# Side-chain replacements in a minibinder against ribosomal protein uS7c

The target was small ribosomal subunit protein uS7cz/uS7cy from Welwitschia mirabilis: MSRRNTAKKTKRTEKSDPIYQSRLVNMVLNRIIKHGKKSLAYRILYRAMKQIQQKTEKNPLLVLRQAIKEVTPRLIVKSRRKSGSTYQVPFEIKPNQGKILAIRWLLEASRKRLGPNMESKFSSELIDATKGKGKAIRKKEETHKMAEANRAFADYL

The starting design was an 85-residue minibinder: MSEEALRVLEEIVELVERVYRRRVVEPRRYTIELEGGEILELILRLRRNYVQVNLSKRGRSLELRFYRDEEEGVWEIRPSRRRRQ

Predicted complex (target, then binder):
């Protein structure tokens, strides 16, 4: 039954989280969920959103959206193997796939932060990302630098 | 990336690999012939944690840094780090 319903995924504007009615929040939830533990993922995310409101006095959905926008890459590198050597080549990334990477990088950066719990670490990383700070922003910047260096070489020739 | 750009990049990576694995400390000079007969000159210099590659042709130059990611076994190309802003 469920396998036959995969053909209806083109209208994604209707998949939203129950509280903020946001596809972006749902995308973040899907990346937090581990081993089917939805209630834990909801708790972490919504507590992080509450902390964003408390810390910034701004709409936490807007902060989340801005943080993801700032971390979303336009270019990435992919490995190419030839003649026994492996090296990276630039690749343009579609906006939706870029957002998935941005969310992954934000969560990975959060896990590495010092803090009492995941929700505190995540809220801090999101706020920092809106200011151009944090390890997730550094990851995006490093990825872009590598992709741009490869493109600069190609243009030089 | 064009086919020529990929071919030239492959040649450069092979030279970088050689300089790196053999720990060649003196600058190494190479040439690569481009389509159309133009000569690309290369100077490779082993640095502490990357191989510096200086390219030149027809008075134009470009400097690249090749970093080895030992965990992934891949060469990462980065621009010369001079400034930002």
């Amino acid at each position: 039954m469920s396998r036959r319903n995969t053909a209806k995924k083109t209208k994604r504007t209707e998949k939203s989280d129950p509280i903020y009615q946001s596809r972006l929040v749902n995308m973040v939830l899907n990346r937090i969920i581990k081993h089917g533990k939805k209630s834990l993922a909801y708790r972490i995310l919504y507590r992080a959103m509450k902390q964003i409101q408390q810390k910034t006095e701004k709409n936490p959905l807007l902060v989340l959206r801005q943080a993801i926008k700032e971390v979303t890459p336009r270019l990435i590198v992919k490995s190419r193997r030839k003649s026994g050597s492996t090296y990276q080549v630039p690749f343009e990334i579609k906006p939706n796939q870029g957002k998935i990477l941005a969310i992954r990088w934000l969560l990975e950066a959060s896990r590495k932060r010092l803090g009492p719990n995941m929700e505190s670490k995540f809220s801090s990383e999101l706020i920092d990302a809106t200011k151009g700070k944090g390890k997730a922003i550094r990851k995006k910047e490093e990825t872009h630098k590598m992709a741009e260096a490869n493109r600069a070489f190609a243009d030089y020739l | 990336m064009s086919e020529e750009a990929l071919r030239v990049l492959e040649e450069i990576v092979e030279l970088v690999e050689r300089v790196y694995r053999r720990r060649v400390v003196e600058p190494r000079r190479y040439t690569i012939e481009l389509e159309g007969g133009e000569i690309l000159e290369l100077i490779l210099r082993l640095r502490r944690n990357y191989v510096q590659v200086n390219l030149s042709k027809r008075g134009r130059s470009l400097e690249l840094r090749f970093y080895r990611d030992e965990e992934e076994g891949v060469w990462e190309i980065r621009p010369s780090r001079r400034r930002r802003q």

The site had two parts. One was a strand region of the target, roughly R80 to V89, which paired with binder strand 5 and met binder helix 1. The other was the target's C-terminal helix, whose F153 and Y156, with the terminal L157, lay against the binder's helix and sheet. All structures and outcomes here are a model's predictions, not measurements, and real binding may differ.

## A5L, K57F and R60L

The first step combined A5L, K57F and R60L, and predicted affinity fell sharply. Binder A5 had touched target A154, while K57 and R60 had hydrogen-bonded to the backbone at target Y156. Phenylalanine and leucine side chains cannot donate such bonds, a possible cause, although the complex was too uncertain to show new contacts.

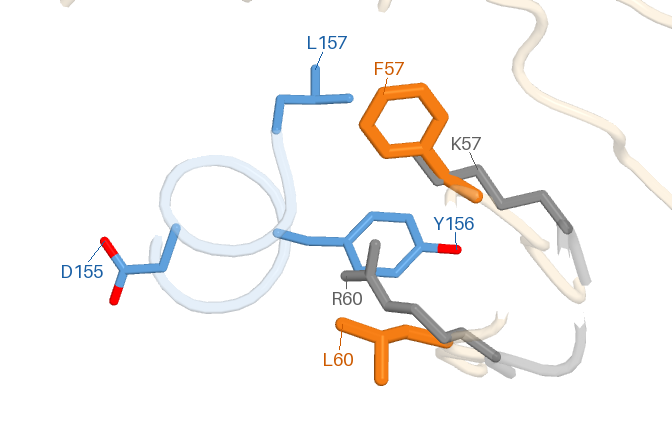
K57F and R60L near target D155, Y156 and L157, with old side chains gray, new ones orange and target residues blue. These views use one predicted model apiece and draw its polar contacts as dashes; a bond that most other predictions lack is treated as absent in the text.

## L40F and R60V

L40F with R60V was expected to reduce affinity. Both original residues had lain against target Y156. No reliable pose emerged, so crowding by phenylalanine and loss of the arginine's hydrogen bond remained conjectures.

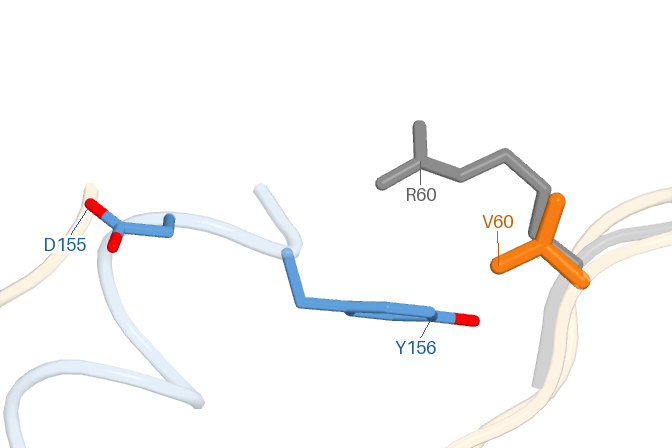
R60V beside target D155 and Y156.

## A5F, E17I and I77S

With A5F, E17I and I77S, the binder was less likely to bind, by the model. F5 reached beyond target A154 to P90, N150, F153 and L157, and I17 settled against target S85. S77 exchanged nonpolar contact with target N150 for a hydrogen bond, while binder R60 lost side-chain contact with target Y156. The added contacts apparently did not compensate.

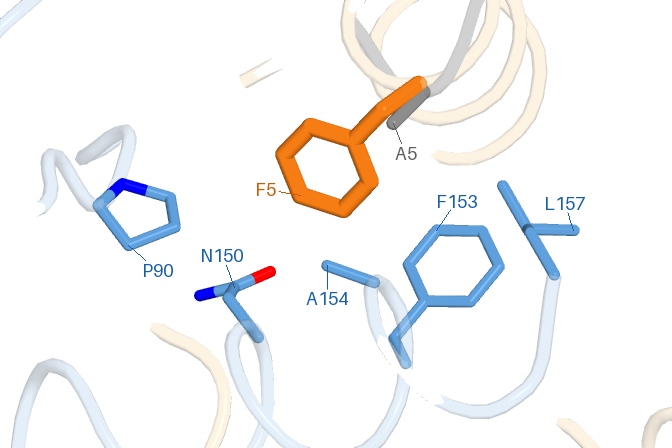
A5F among target P90, N150, F153, A154 and L157, with the old binder superimposed on the new pose.

## S56P and E76R

S56P and E76R brought a large predicted loss and left the binder's placement unresolved. The S56 backbone had hydrogen-bonded to target Y156, and E76 had touched target M146. Proline lacks an amide hydrogen and may have disrupted strand 3, though the charge reversal could also have contributed.

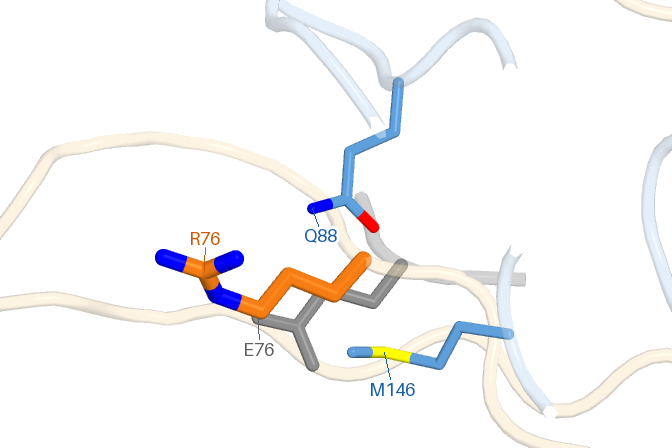
E76R near target Q88 and M146.

## E10Q, K57W and R84D

Predicted affinity decreased with E10Q, K57W and R84D, and no trustworthy complex was obtained. Binder E10 had formed salt bridges with target R80 and K82, which neutral glutamine cannot retain. Tryptophan also displaced the lysine that bonded to the target's terminal backbone, whereas binder R84 had made no consistent contact.

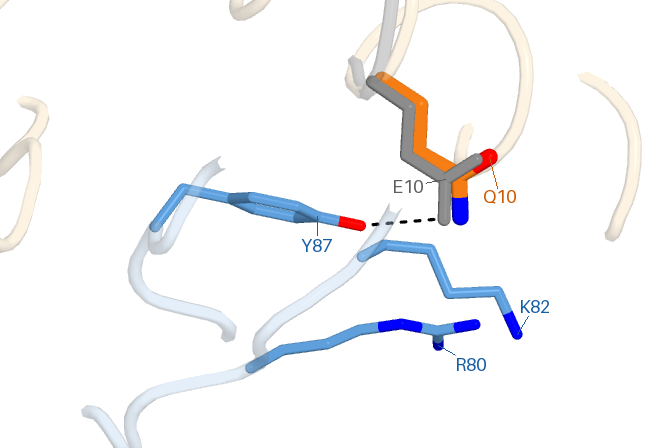
E10Q facing target R80, K82 and Y87.

## E10L and K57Y

E10L with K57Y was expected to reduce affinity greatly. The pose was again uncertain, but leucine could supply neither E10's salt bridges nor its hydrogen bond to target Y87. Since binder K57 lost its charge too, the effects could not be separated.

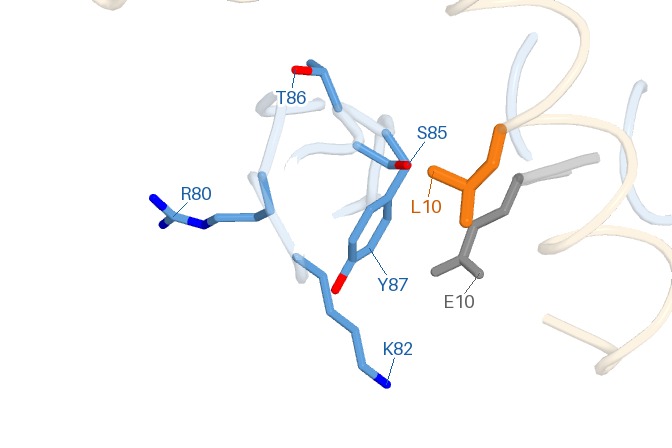
E10L near target R80, K82, S85, T86 and Y87.

## I12T and L34F

After I12T and L34F, predicted affinity dropped steeply, with no dependable structure. Binder I12 had rested on target F153, and L34 on target L157. A smaller, polar side chain and a bulkier ring may have fitted this hydrophobic patch poorly.

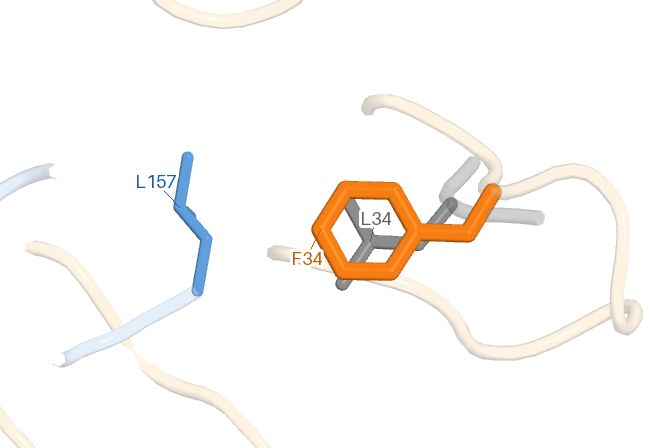
L34F beside target L157.

## L9Y and W75H

L9Y and W75H made the binder far less likely to bind, by the model, which could not place it confidently. Binder L9 had contacted both target Y87 and F153, perhaps leaving little room for tyrosine. W75 had paired through its backbone with target T86 and Q88; histidine could keep those bonds but might support the strand less well.

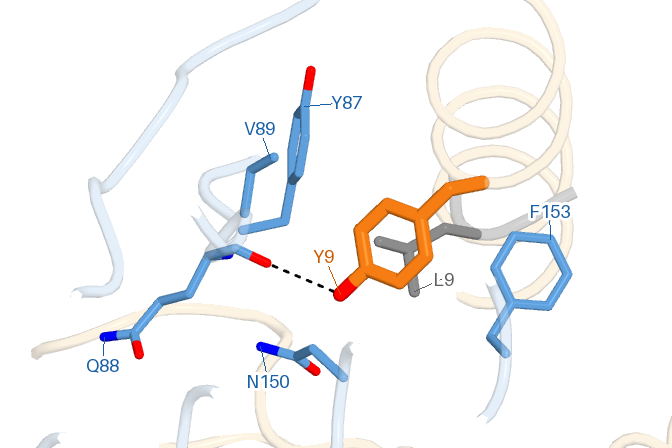
L9Y among target Y87, Q88, V89, N150 and F153.

## R60K and I77V

R60K and I77V left predicted affinity essentially unchanged. K60 kept the backbone hydrogen bond to target Y156 but lost the arginine's side-chain contacts, suggesting these were dispensable here. V77 still touched target N150, and binder R78 gained a salt bridge with target E142. The starting design remained the running best.

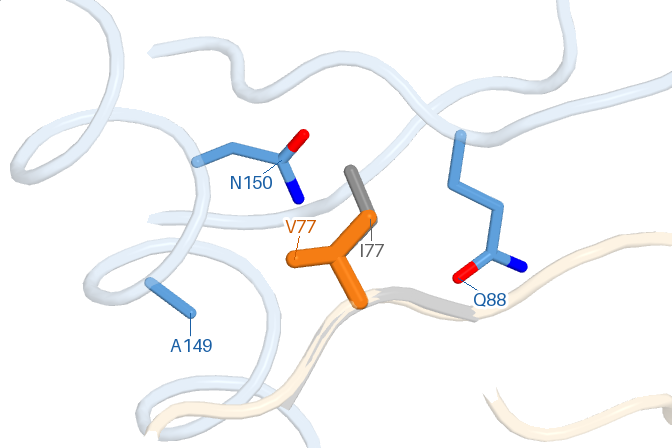
I77V near target Q88, A149 and N150.

## E14Q, E17Y and R60Y

A large predicted loss followed E14Q, E17Y and R60Y, leaving no interpretable pose. The binder's glutamates had only grazed target S83 and S85. Position 60 had now fared poorly in every combination that removed its positive charge, hinting at a preference for a basic residue near the target's C-terminus.

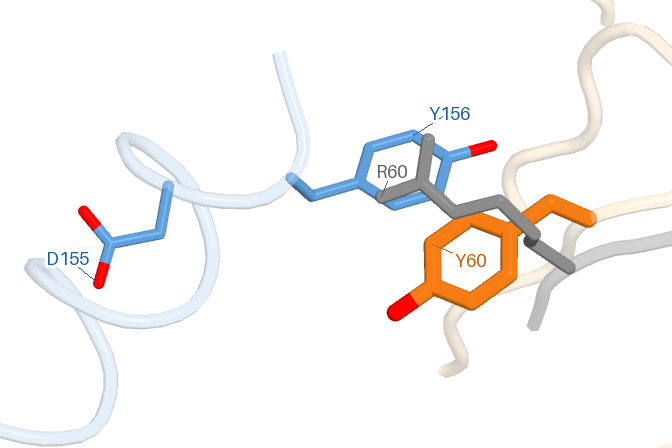
R60Y beside target D155 and Y156.

## L62M and R78M

With L62M and R78M, predicted affinity rose, and this design became the running best. M62 retained the leucine's contacts with target F153 and Y156 and added A152. M78 lay against target K145 and M146, where arginine had only brushed the helix. Flexible, nonpolar methionines plausibly followed this surface better, although binder I77 lost contact with target N150.

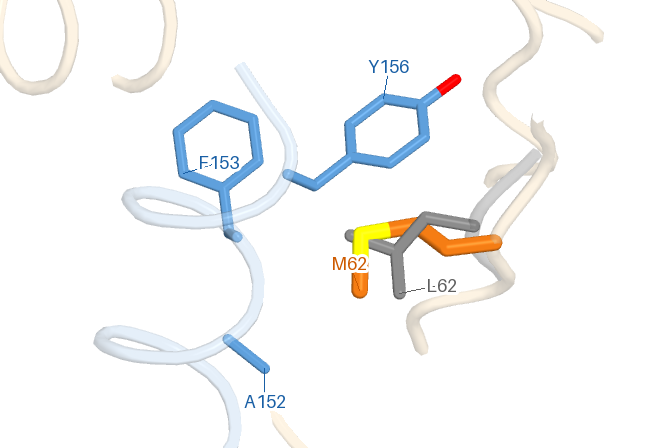
L62M against target A152, F153 and Y156.

## E10D and E17D

E10D and E17D were expected to enhance affinity, and both were carried forward. D10 preserved the salt bridge to target R80, the contact with K82 and the hydrogen bond to Y87, but no longer pressed against that tyrosine. D17, like E17, scarcely reached target S85. Binder I77 gained contact with target Y87, while A5 lost its contact with target A154. The shorter acid evidently sufficed at position 10, but the contacts did not clearly explain the gain.

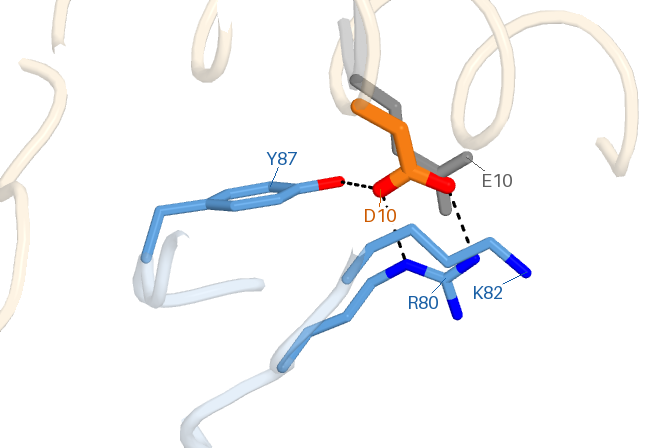
E10D facing target R80, K82 and Y87.

## G36N, S56R and E76N

G36N, S56R and E76N produced no appreciable predicted change and were not retained. Position 36 stayed clear of the target, and N76 touched target M146 as glutamate had. R56 kept the hydrogen bond to target Y156, consistent with this position acting through its backbone.

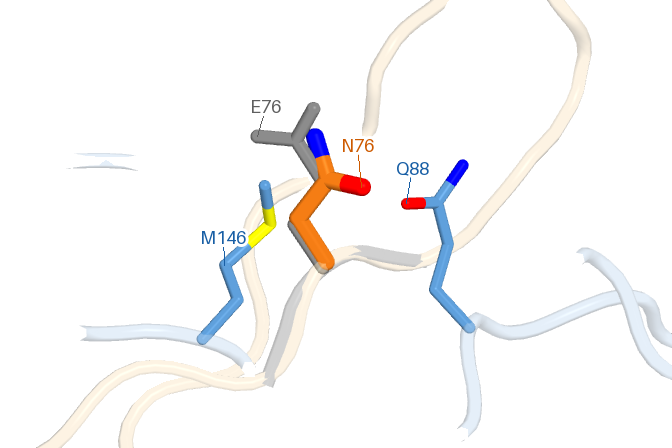
E76N near target Q88 and M146.

## M1V and P79Y

Predicted affinity fell markedly with M1V and P79Y. Binder M1 had covered target N150 and A154, whereas V1 met target P90 instead. Y79 kept target A149 but exchanged K145 for A152. Either change may have loosened the fit along the target helix, despite contacts gained by binder A5 and L6.

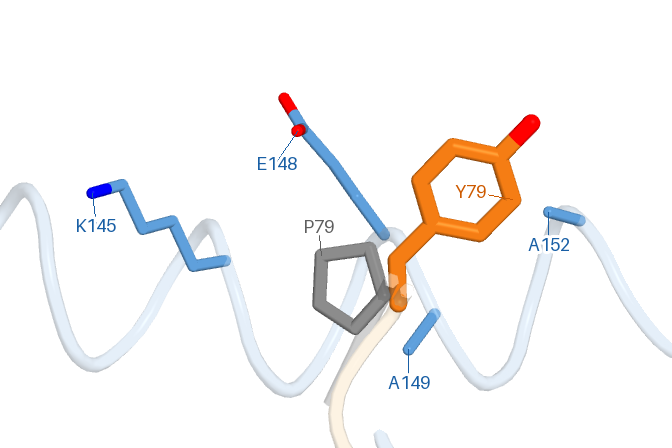
P79Y alongside target K145, E148, A149 and A152.

## E72K, E76N and I77L

E72K, E76N and I77L gave a predicted gain and entered the running best. N76 hydrogen-bonded to target Q88 while still touching M146, and L77 shifted from target Y87 to A149 and N150. These contacts may have outweighed the placement of K72, previously an unengaged glutamate, near the like-charged target K139, and binder M78's loss of target K145. E76N had appeared in a neutral step before, so its value might depend on its neighbours.

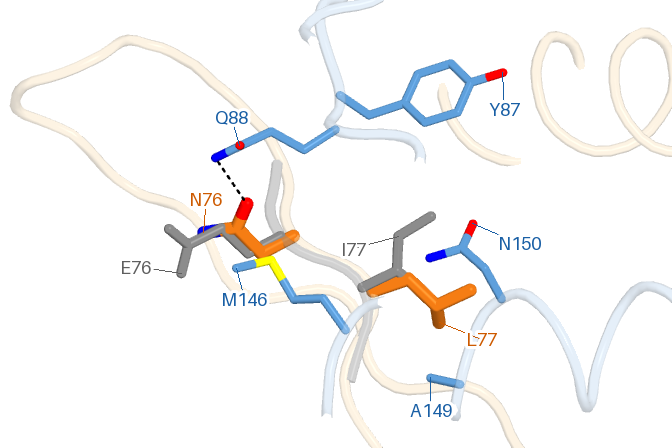
I77L and E76N among target Y87, Q88, M146, A149 and N150.

## L44F and P79K

L44F with P79K decreased predicted affinity. Neither residue at position 44 engaged the target. K79, like Y79, traded target K145 for A152, and binder N76 lost its bond to target Q88. Proline's rigidity may have helped position this loop.

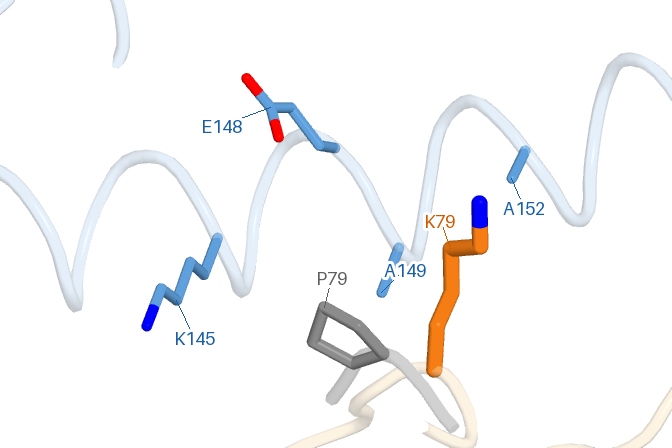
P79K alongside target K145, E148, A149 and A152.

## A5V and L77S

A5V and L77S caused a large predicted loss. V5 made firmer contact with target F153, A154 and L157, but binder M1 slipped off A154. S77 hydrogen-bonded to target N150 in place of leucine's packing against A149 and N150, and binder N76 lost its bond to target Q88. As earlier, serine accompanied a larger residue at position 5, so neither could be blamed alone.

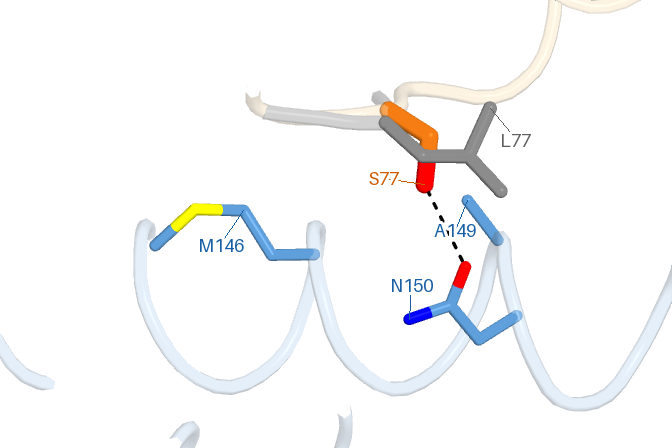
L77S near target M146, A149 and N150.

## L64V and L77F

With L64V and L77F, the binder was much less likely to bind, by the model. The shorter V64 no longer reached target F153. F77 touched that ring and N150 but left A149, while binder N76 and P79 lost target Q88 and K145, respectively. The added ring seemingly could not replace the original aliphatic fit.

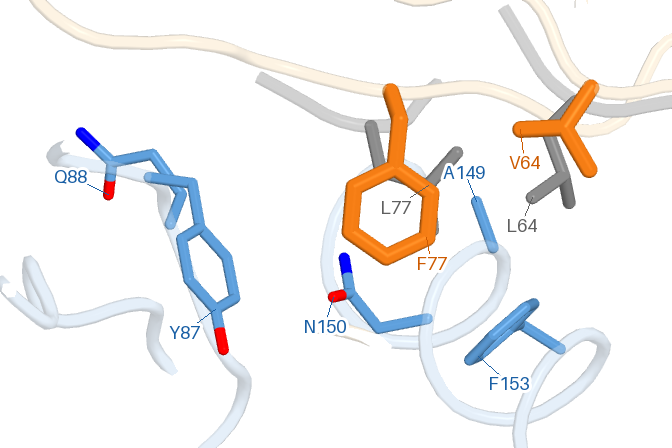
L77F and L64V among target Y87, Q88, A149, N150 and F153.

## What the predictions favor

The best design carried E10D, E17D, L62M, E72K, E76N, I77L and R78M. It had a confidently modelled interface and far higher predicted affinity than the start: MSEEALRVLDEIVELVDRVYRRRVVEPRRYTIELEGGEILELILRLRRNYVQVNLSKRGRSMELRFYRDEEKGVWNLMPSRRRRQ

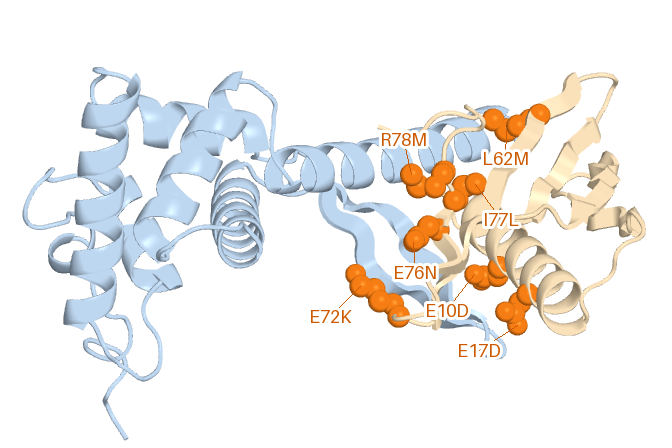
The final complex, with the target pale blue, the binder pale orange and side chains differing from the start as orange spheres.

The predictions favor aliphatic side chains around target F153, Y156 and L157, supplied by binder V8, L9, I12, L34, L40, L55, M62 and L64. Along the same target helix, they favor M1, L77, M78 and P79. Polar anchors complete the interface: an acid at binder position 10 for target R80 and Y87, backbone pairing from W75 to target T86 and Q88, N76 toward Q88, and basic residues at 57 and 60 beside the target's C-terminus.

Because replacements always came in groups, the cautions are inferences. The predictions argue against neutralizing positions 10, 57 or 60, enlarging A5, introducing proline at 56 or replacing it at 79, and putting aromatic rings or small polar residues in place of the interface's aliphatic side chains.